Interviewer: What surface of the target does this antibody cover?

Designer: A mostly helical patch and an adjoining loop on a STAS domain-containing protein from Streptosporangiaceae. All structures and binding effects here are computed, not measured.

Interviewer: The target sequence is: MIVITSRETGRGTTEIAVRGDLDSVAAGELRRVLLGAGPAAVELDLSQVEFLDCAGARTLLWADGHLRAMNGTLTVVRPSRLVMRMLRLVEFDRYLSIEKVVGAGSPAPGD

The starting antibody Fv is: VH: QVQLVQSGAEVKKPGASVKVSCKASGYNFINLAIHWVRQAPGQGLEYMGWILLYFPETNYAQKFQGRVTMTRDTSISTVYMEVRRLRSDDTAVYYCATHKYQIDVWGQGTLVTVSS VL: DIVMTQSPSSLSASVGDRVTITCRASQNINNKLHWYQHEPGKAPKLLIYAASNLQGGVTSRFSGSGSGTDFTLTISTLQPEDFATYYCLQVYSFPNTFGGGTKVDIK

Co-folded model of the target and the binder:
Amino acid sequence: MIVITSRETGRGTTEIAVRGDLDSVAAGELRRVLLGAGPAAVELDLSQVEFLDCAGARTLLWADGHLRAMNGTLTVVRPSRLVMRMLRLVEFDRYLSIEKVVGAGSPAPGD
Amino acid sequence: QVQLVQSGAEVKKPGASVKVSCKASGYNFINLAIHWVRQAPGQGLEYMGWILLYFPETNYAQKFQGRVTMTRDTSISTVYMEVRRLRSDDTAVYYCATHKYQIDVWGQGTLVTVSS
Amino acid sequence: DIVMTQSPSSLSASVGDRVTITCRASQNINNKLHWYQHEPGKAPKLLIYAASNLQGGVTSRFSGSGSGTDFTLTISTLQPEDFATYYCLQVYSFPNTFGGGTKVDIK
Repeated sequence: MIVITSRETGRGTTEIAVRGDLDSVAAGELRRVLLGAGPAAVELDLSQVEFLDCAGARTLLWADGHLRAMNGTLTVVRPSRLVMRMLRLVEFDRYLSIEKVVGAGSPAPGD
Repeated sequence: QVQLVQSGAEVKKPGASVKVSCKASGYNFINLAIHWVRQAPGQGLEYMGWILLYFPETNYAQKFQGRVTMTRDTSISTVYMEVRRLRSDDTAVYYCATHKYQIDVWGQGTLVTVSS
Repeated sequence: DIVMTQSPSSLSASVGDRVTITCRASQNINNKLHWYQHEPGKAPKLLIYAASNLQGGVTSRFSGSGSGTDFTLTISTLQPEDFATYYCLQVYSFPNTFGGGTKVDIK
């Protein structure tokens, strides 16, 4: 079960937290939330995301481009090592602003 | 740095269409939003809309909805802006622009002249 | 659409003068306003972003202030290369909208 929460801060940022697996179904829900967010500085908290697939990764890249087109920003905060492994595998870490990576899973093989 | 290079000047008759290209090169261009702005002679700058290079998403200012179409070819990092059913008041310099944080990288401009 | 009312539409000034240009938004746009310099035959150049931040590579003679609905661009000591047209651009709500421009001419 995916849970997405959103709140406005007193600093003019929007904090969005995702809990659960960020797969194609959850990506659809995240897209709807981000379309409603408006031109804001968005902090996307992935600390409770245990799994990210290609659809989820593509949605993060879309969100970055969309928010910048609407004169906002996206910052991904607290992604797990497993989430980061997927982002690096598809090379989307090059394009996203990412902060405070959290070790949540096993080290990548061969590291 | 991201650089934007536009196609050359065009002369068109009323009723025709024109398609201006904007090629992006440089670092981090794959997830760019490309904005289009025009300036008619003796007038100010006019915002037209944007297109995402990597995703099939566009947004048009209402004045241009229905006559302007933006498309892309991601394999050559190029976006296109087409104006159909040209009128003499579509004569303008058309600019593409993009940004890392704010709109700060501009193409060189493309003069489109609509005359009979 | 958010209307940006820019004033004056033109002015004449001498090298060394202090120049002040204003933009008023038809609604609160927080600090979501940029200032551009535009010379004929060239692409626009970003001077100030988010109302008051100087873009990298831009001379500190330029400064911006304001928030909400009223914004000001100031050129502290006008130089020969500053004779151009200046535009504000709101980026708060789509579509982005420019002010009408302020042409700064040599006196």

Numbering is sequential along each chain. H: marks the heavy chain and L: the light chain, while target residues have no prefix.

The first variant has F to L at position H:55 and Y to A at L:92. H:F55 rests against R58, L61 and W62, while L:Y92 grazes P39. Is predicted binding tighter or looser?

Designer: Far looser, with no reliable pose. Leucine may cover that patch less fully than a ring, though either substitution could be responsible.

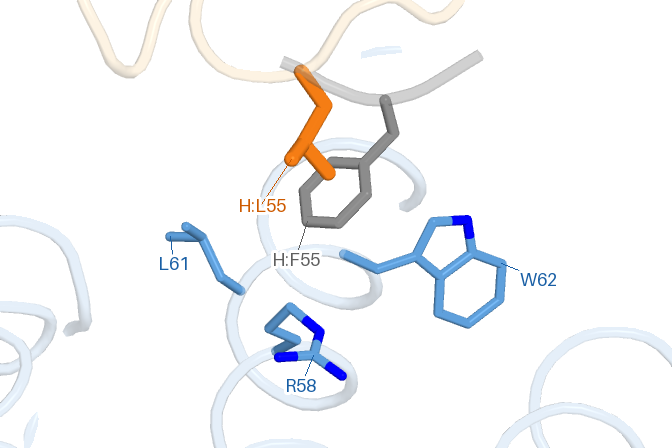
F to L at H:55 beside R58, L61 and W62, with the old side chain gray, the new one orange and target residues blue. The close-ups each come from a single predicted structure, whose polar contacts are dashed; a bond that most other predictions lack is treated as absent in the text.

Interviewer: Take W to I at H:50 and N to W at H:59. H:W50 lies against A69 and M70 and hydrogen-bonds to A69's backbone; H:N59 brushes M70. Does this hurt or help?

Designer: It hurts predicted binding badly, leaving the placement uncertain. Isoleucine cannot donate that hydrogen bond, and the new tryptophan may crowd its neighbors.

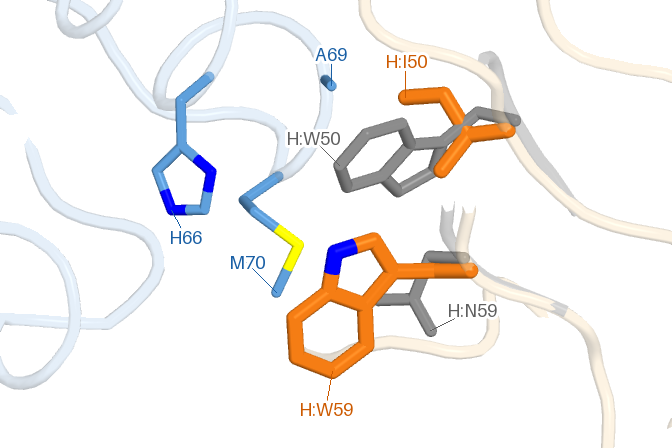
W to I at H:50 and N to W at H:59, overlaid on the earlier pose near H66, A69 and M70.

Interviewer: How would you classify N to V at H:28, N to I at H:31 and E to L at H:57? H:N28 skims R94 and Y95. H:N31 touches L61 and Y95 and bonds to D64 and, through its backbone, R68. H:E57 hydrogen-bonds to W62 and H66.

Designer: As strongly affinity-reducing in the prediction, with no dependable pose. Hydrophobic side chains cannot replace those side-chain hydrogen bonds, which probably matters.

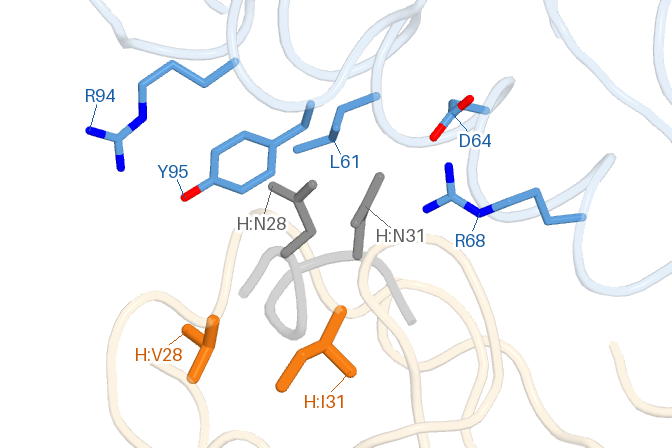
N to I at H:31 and N to V at H:28, with L61, D64, R68, R94 and Y95.

Interviewer: Should I expect a boost from F to L at H:29 and V to I at L:91? H:F29 has no steady contact, while L:V91 touches N71 and bonds to it through its own backbone.

Designer: Yes, a boost is predicted, and this becomes the running best. L:I91 keeps both interactions, and H:L29 grazes Y95. H:K100 gains a backbone hydrogen bond to R68, while H:N31 loses L61. The loops may settle better, but neither substitution can take sole credit.

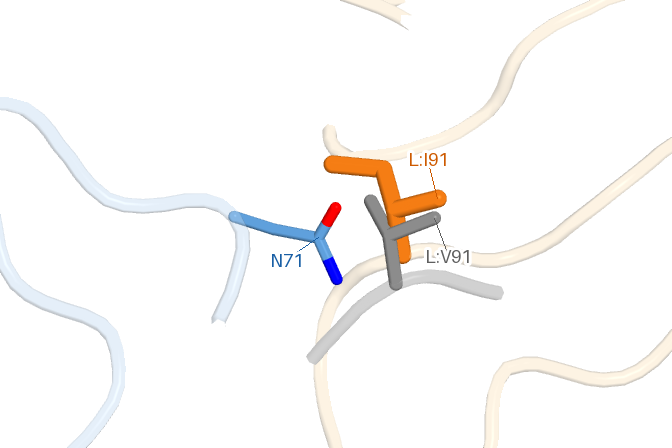
V to I at L:91 beside N71.

Interviewer: Consider H to N at H:99, Y to R at H:101 and I to V at L:91. H:H99 leans on R68 and bonds to its backbone, H:Y101 brushes S97, and L:I91 holds N71. What happens to the complex's strength?

Designer: Nothing notable is predicted, so the running best stays. H:N99 keeps the bond without the packing, H:R101 has no steady contact, and L:V91 still holds N71. The lost contacts seem dispensable.

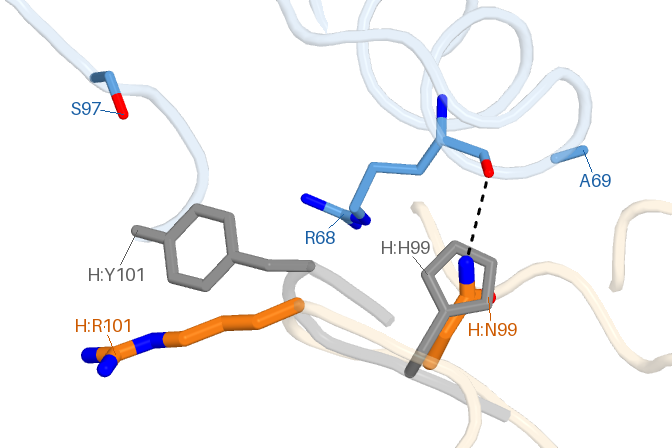
H to N at H:99 and Y to R at H:101, with R68, A69 and S97.

Interviewer: With L to R at H:52 and F to L at H:55, is binding less or more avid? H:L52 lightly touches W62, G65, H66 and A69; H:F55 covers R58, L61 and W62.

Designer: Much less avid, by prediction, and no convincing pose emerges. Arginine may be too long and charged to sit over G65, but the ring is also missing again.

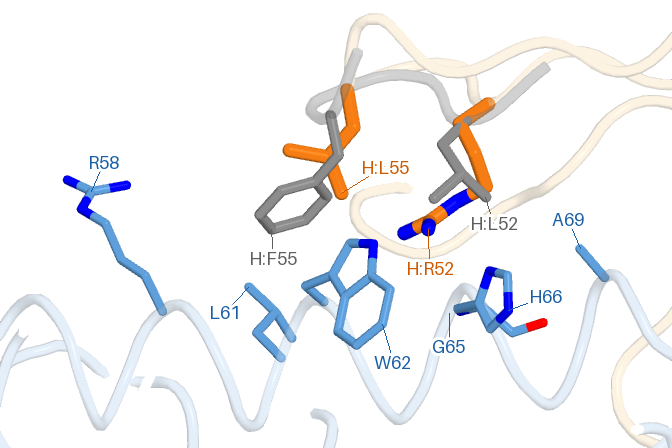
L to R at H:52 and F to L at H:55, with R58, L61, W62, G65, H66 and A69.

Interviewer: Tighter or looser after H to Q at H:99 and Y to T at H:101, replacing the residues that meet R68 and graze S97?

Designer: Neither, really, in the model, so they aren't kept. H:Q99 retains the bond to R68's backbone but not the packing, and H:T101 makes no steady contact. A hydrogen-bond donor seems sufficient at H:99.

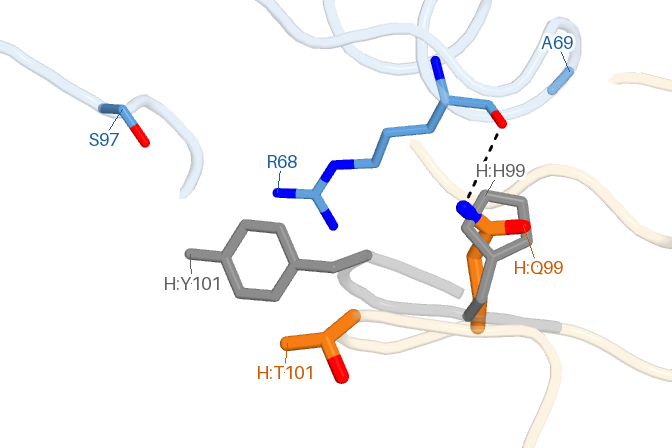
H to Q at H:99 and Y to T at H:101, with R68, A69 and S97.

Interviewer: Do N to I at H:28 and K to A at L:32 hurt or help? H:N28 now rests on Y95, and L:K32 just reaches N71.

Designer: They hurt predicted binding severely. Neither new residue makes steady contact, and H:N31 loses Y95, though H:L29 now packs there. Both edges of the interface may be loosened.

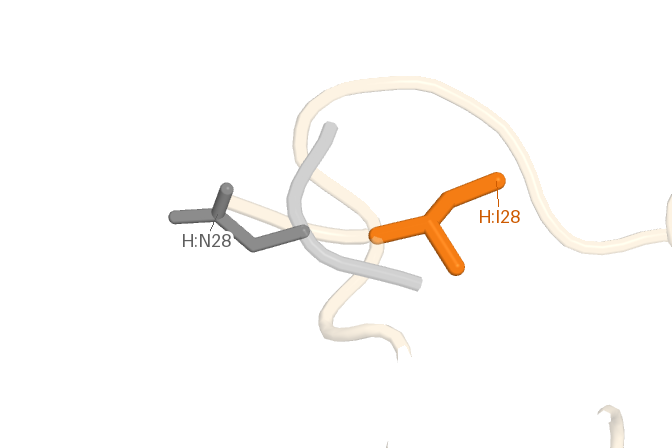
N to I at H:28, with the old binder overlaid on the new pose and no target residue close enough to draw.

Interviewer: Classify I to L at H:30, N to G at L:30 and K to R at L:32. H:I30 touches L61, F92 and Y95, L:N30 has no steady partner, and L:K32 grazes N71.

Designer: Predicted to be affinity-enhancing, so all three enter the running best. L:R32 packs against N71 and bonds to its backbone. H:L30 keeps L61 and Y95 but loses F92, and L:G30 stays out of contact. H:N28 gains a bond to R94, and H:N31 regains L61. Arginine's reach plausibly helps, though its effect isn't isolated.

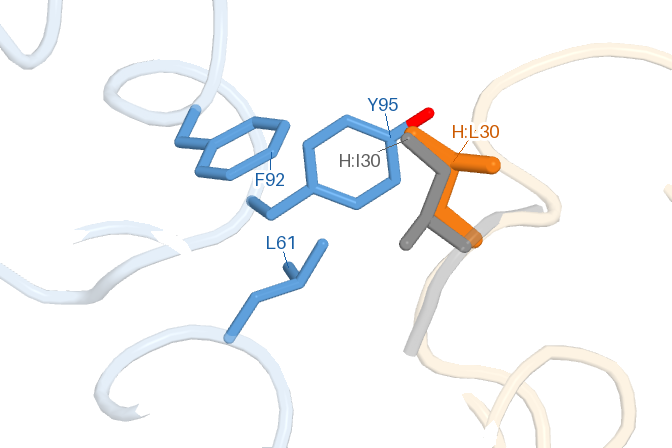
I to L at H:30, with L61, F92 and Y95.

Interviewer: Should I expect a boost from L to I at H:29, F to W at H:55 and R to K at L:32? The old residues graze Y95, cover the W62 patch and grip N71, respectively.

Designer: No, expect a decline. H:I29 still grazes Y95, but H:W55 keeps only W62 and L:K32 lets go of N71. H:H35 loses A69, and L:F94 loses M70. The larger ring may shift the binder, and lysine may hold the loop less well.

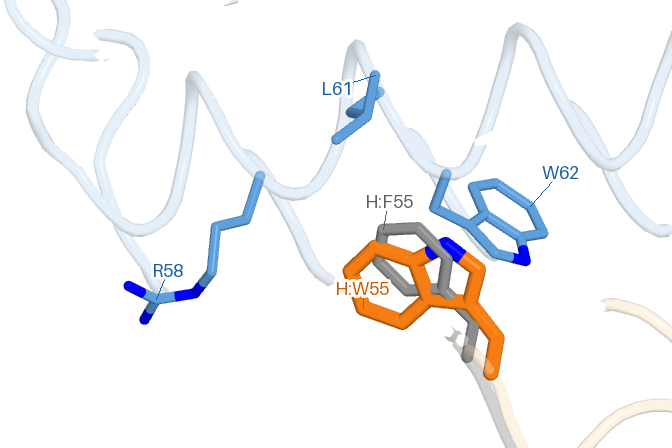
F to W at H:55, with R58, L61 and W62.

Interviewer: What do N to R at H:28 and Y to W at L:92 do to the complex? H:N28 bonds to R94 and touches Y95; L:Y92 brushes P39.

Designer: Its predicted strength hardly changes, and the running best stands. H:R28 keeps Y95 without the R94 bond, and L:W92 has no steady contact. That bond appears optional.

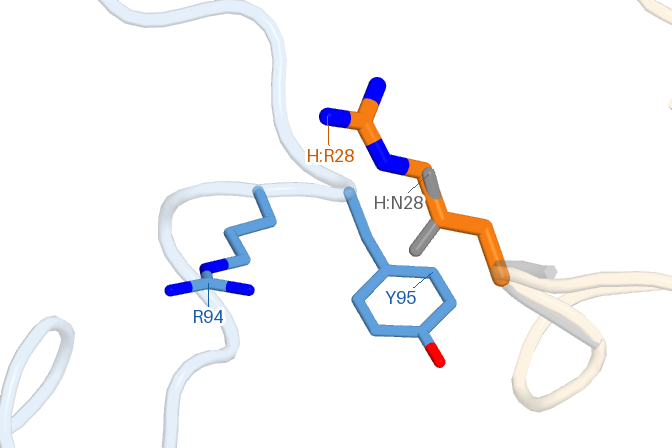
N to R at H:28, with R94 and Y95.

Interviewer: Is binding less or more avid with L to T at H:30 and Y to D at L:92? H:L30 sits against L61 and Y95, and L:Y92 skims P39.

Designer: Less avid, the model says. H:T30 keeps both contacts and adds a hydrogen bond to Y95, while L:D92 still skims P39. However, H:N28 loses its R94 bond and L:R32 its packing on N71. The new bond may not make up for a smaller hydrophobic surface.

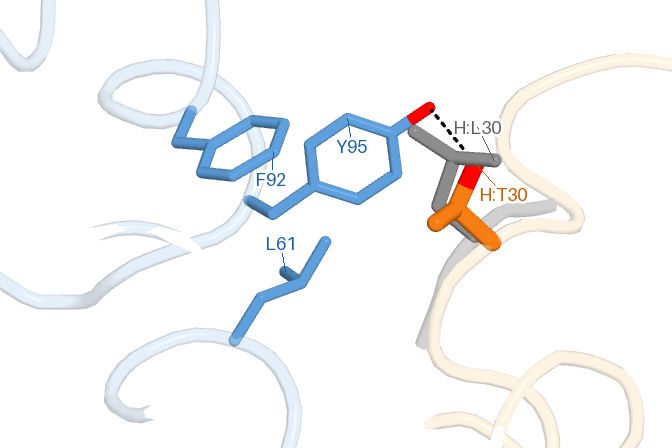
L to T at H:30, with L61, F92 and Y95.

Interviewer: Tighter or looser after F to Y at H:55 and E to Y at H:57? H:F55 covers R58, L61 and W62; H:E57 bonds to W62 and H66 and rests on H66.

Designer: Far looser in the prediction, without a trustworthy pose. Two tyrosines may crowd this surface, and the carboxylate that accepts those bonds is gone.

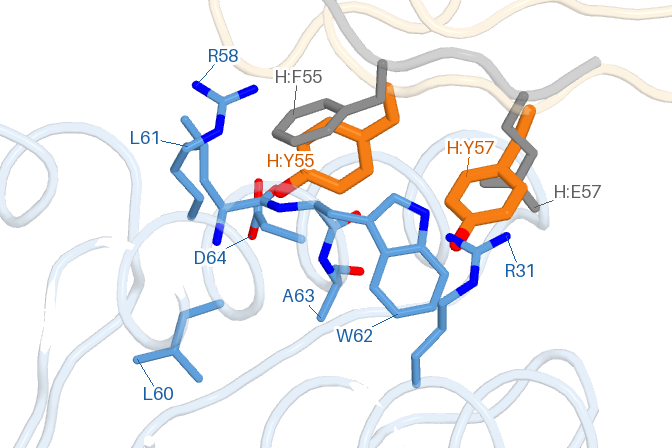
F to Y at H:55 and E to Y at H:57, overlaid on the earlier pose near R58, L61 and W62.

Interviewer: Do N to T at H:31 and F to K at H:55 hurt or help? H:N31 bonds to D64 and touches L61 and Y95, while H:F55 covers the W62 patch.

Designer: They hurt predicted binding greatly, and the pose is unresolved. Threonine may fall short of D64, and lysine would put a positive charge near R58.

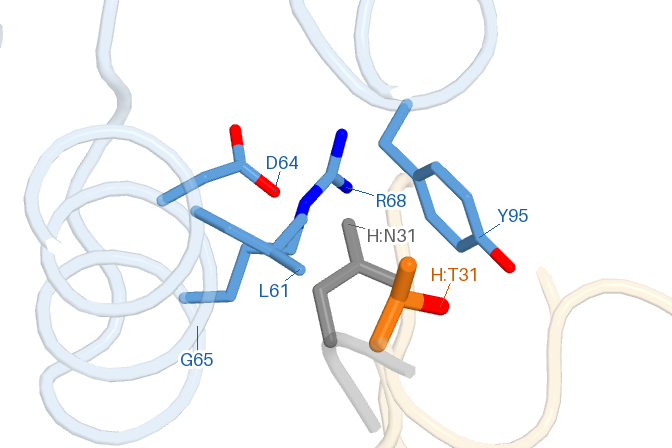
N to T at H:31, overlaid on the earlier pose near L61, D64, G65, R68 and Y95.

Interviewer: Classify N to F at H:28, F to M at H:55 and F to G at L:94. H:N28 meets R94 and Y95, H:F55 meets R58, L61 and W62, and L:F94 lies on M70.

Designer: Strongly affinity-reducing, as modelled. H:F28 touches R94 and Y95 without a hydrogen bond, H:M55 loses R58, and L:G94 leaves M70. Losing two packing rings is a plausible cause.

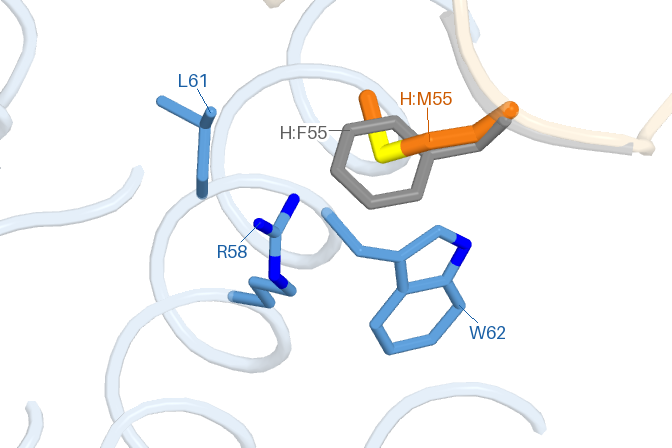
F to M at H:55, with R58, L61 and W62.

Interviewer: Which design comes out best overall?

Designer: The one with F to L at H:29, I to L at H:30, N to G at L:30, K to R at L:32 and V to I at L:91. It has a confident pose and is predicted to bind far better than the start.

Its sequence is: VH: QVQLVQSGAEVKKPGASVKVSCKASGYNLLNLAIHWVRQAPGQGLEYMGWILLYFPETNYAQKFQGRVTMTRDTSISTVYMEVRRLRSDDTAVYYCATHKYQIDVWGQGTLVTVSS VL: DIVMTQSPSSLSASVGDRVTITCRASQNIGNRLHWYQHEPGKAPKLLIYAASNLQGGVTSRFSGSGSGTDFTLTISTLQPEDFATYYCLQIYSFPNTFGGGTKVDIK

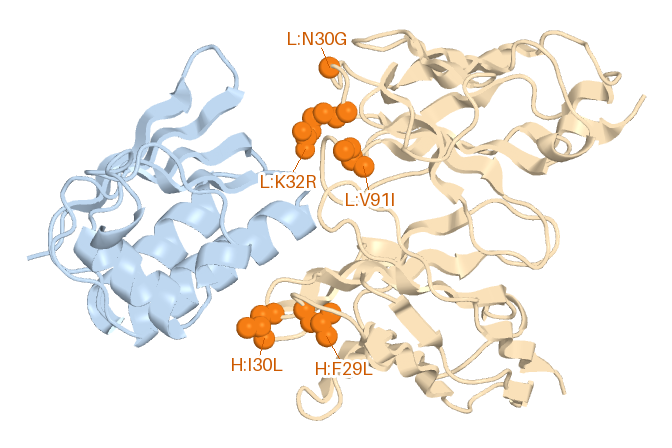
The final complex, with the target pale blue, the binder pale orange and changed side chains as orange spheres.

Interviewer: So what does this target want from a binder?

Designer: The predictions favor hydrophobic cover on the helices: H:F55 over R58, L61 and W62, H:L30 against L61 and Y95, H:L52 over G65, and H:W50 and L:F94 around A69 and M70. They also favor well-placed polar groups: H:N31 for D64, H:E57 for W62 and H66, and L:R32, L:N96 and the L:91 backbone for N71.

H:99 and H:101 look tolerant, and H:28 accepts arginine. Avoid making H:31 or H:57 hydrophobic, or removing the rings at H:50 and L:94. Every variant replacing H:F55 fares worse, even with another aromatic residue. Since substitutions always come in groups, each single-position preference remains an inference.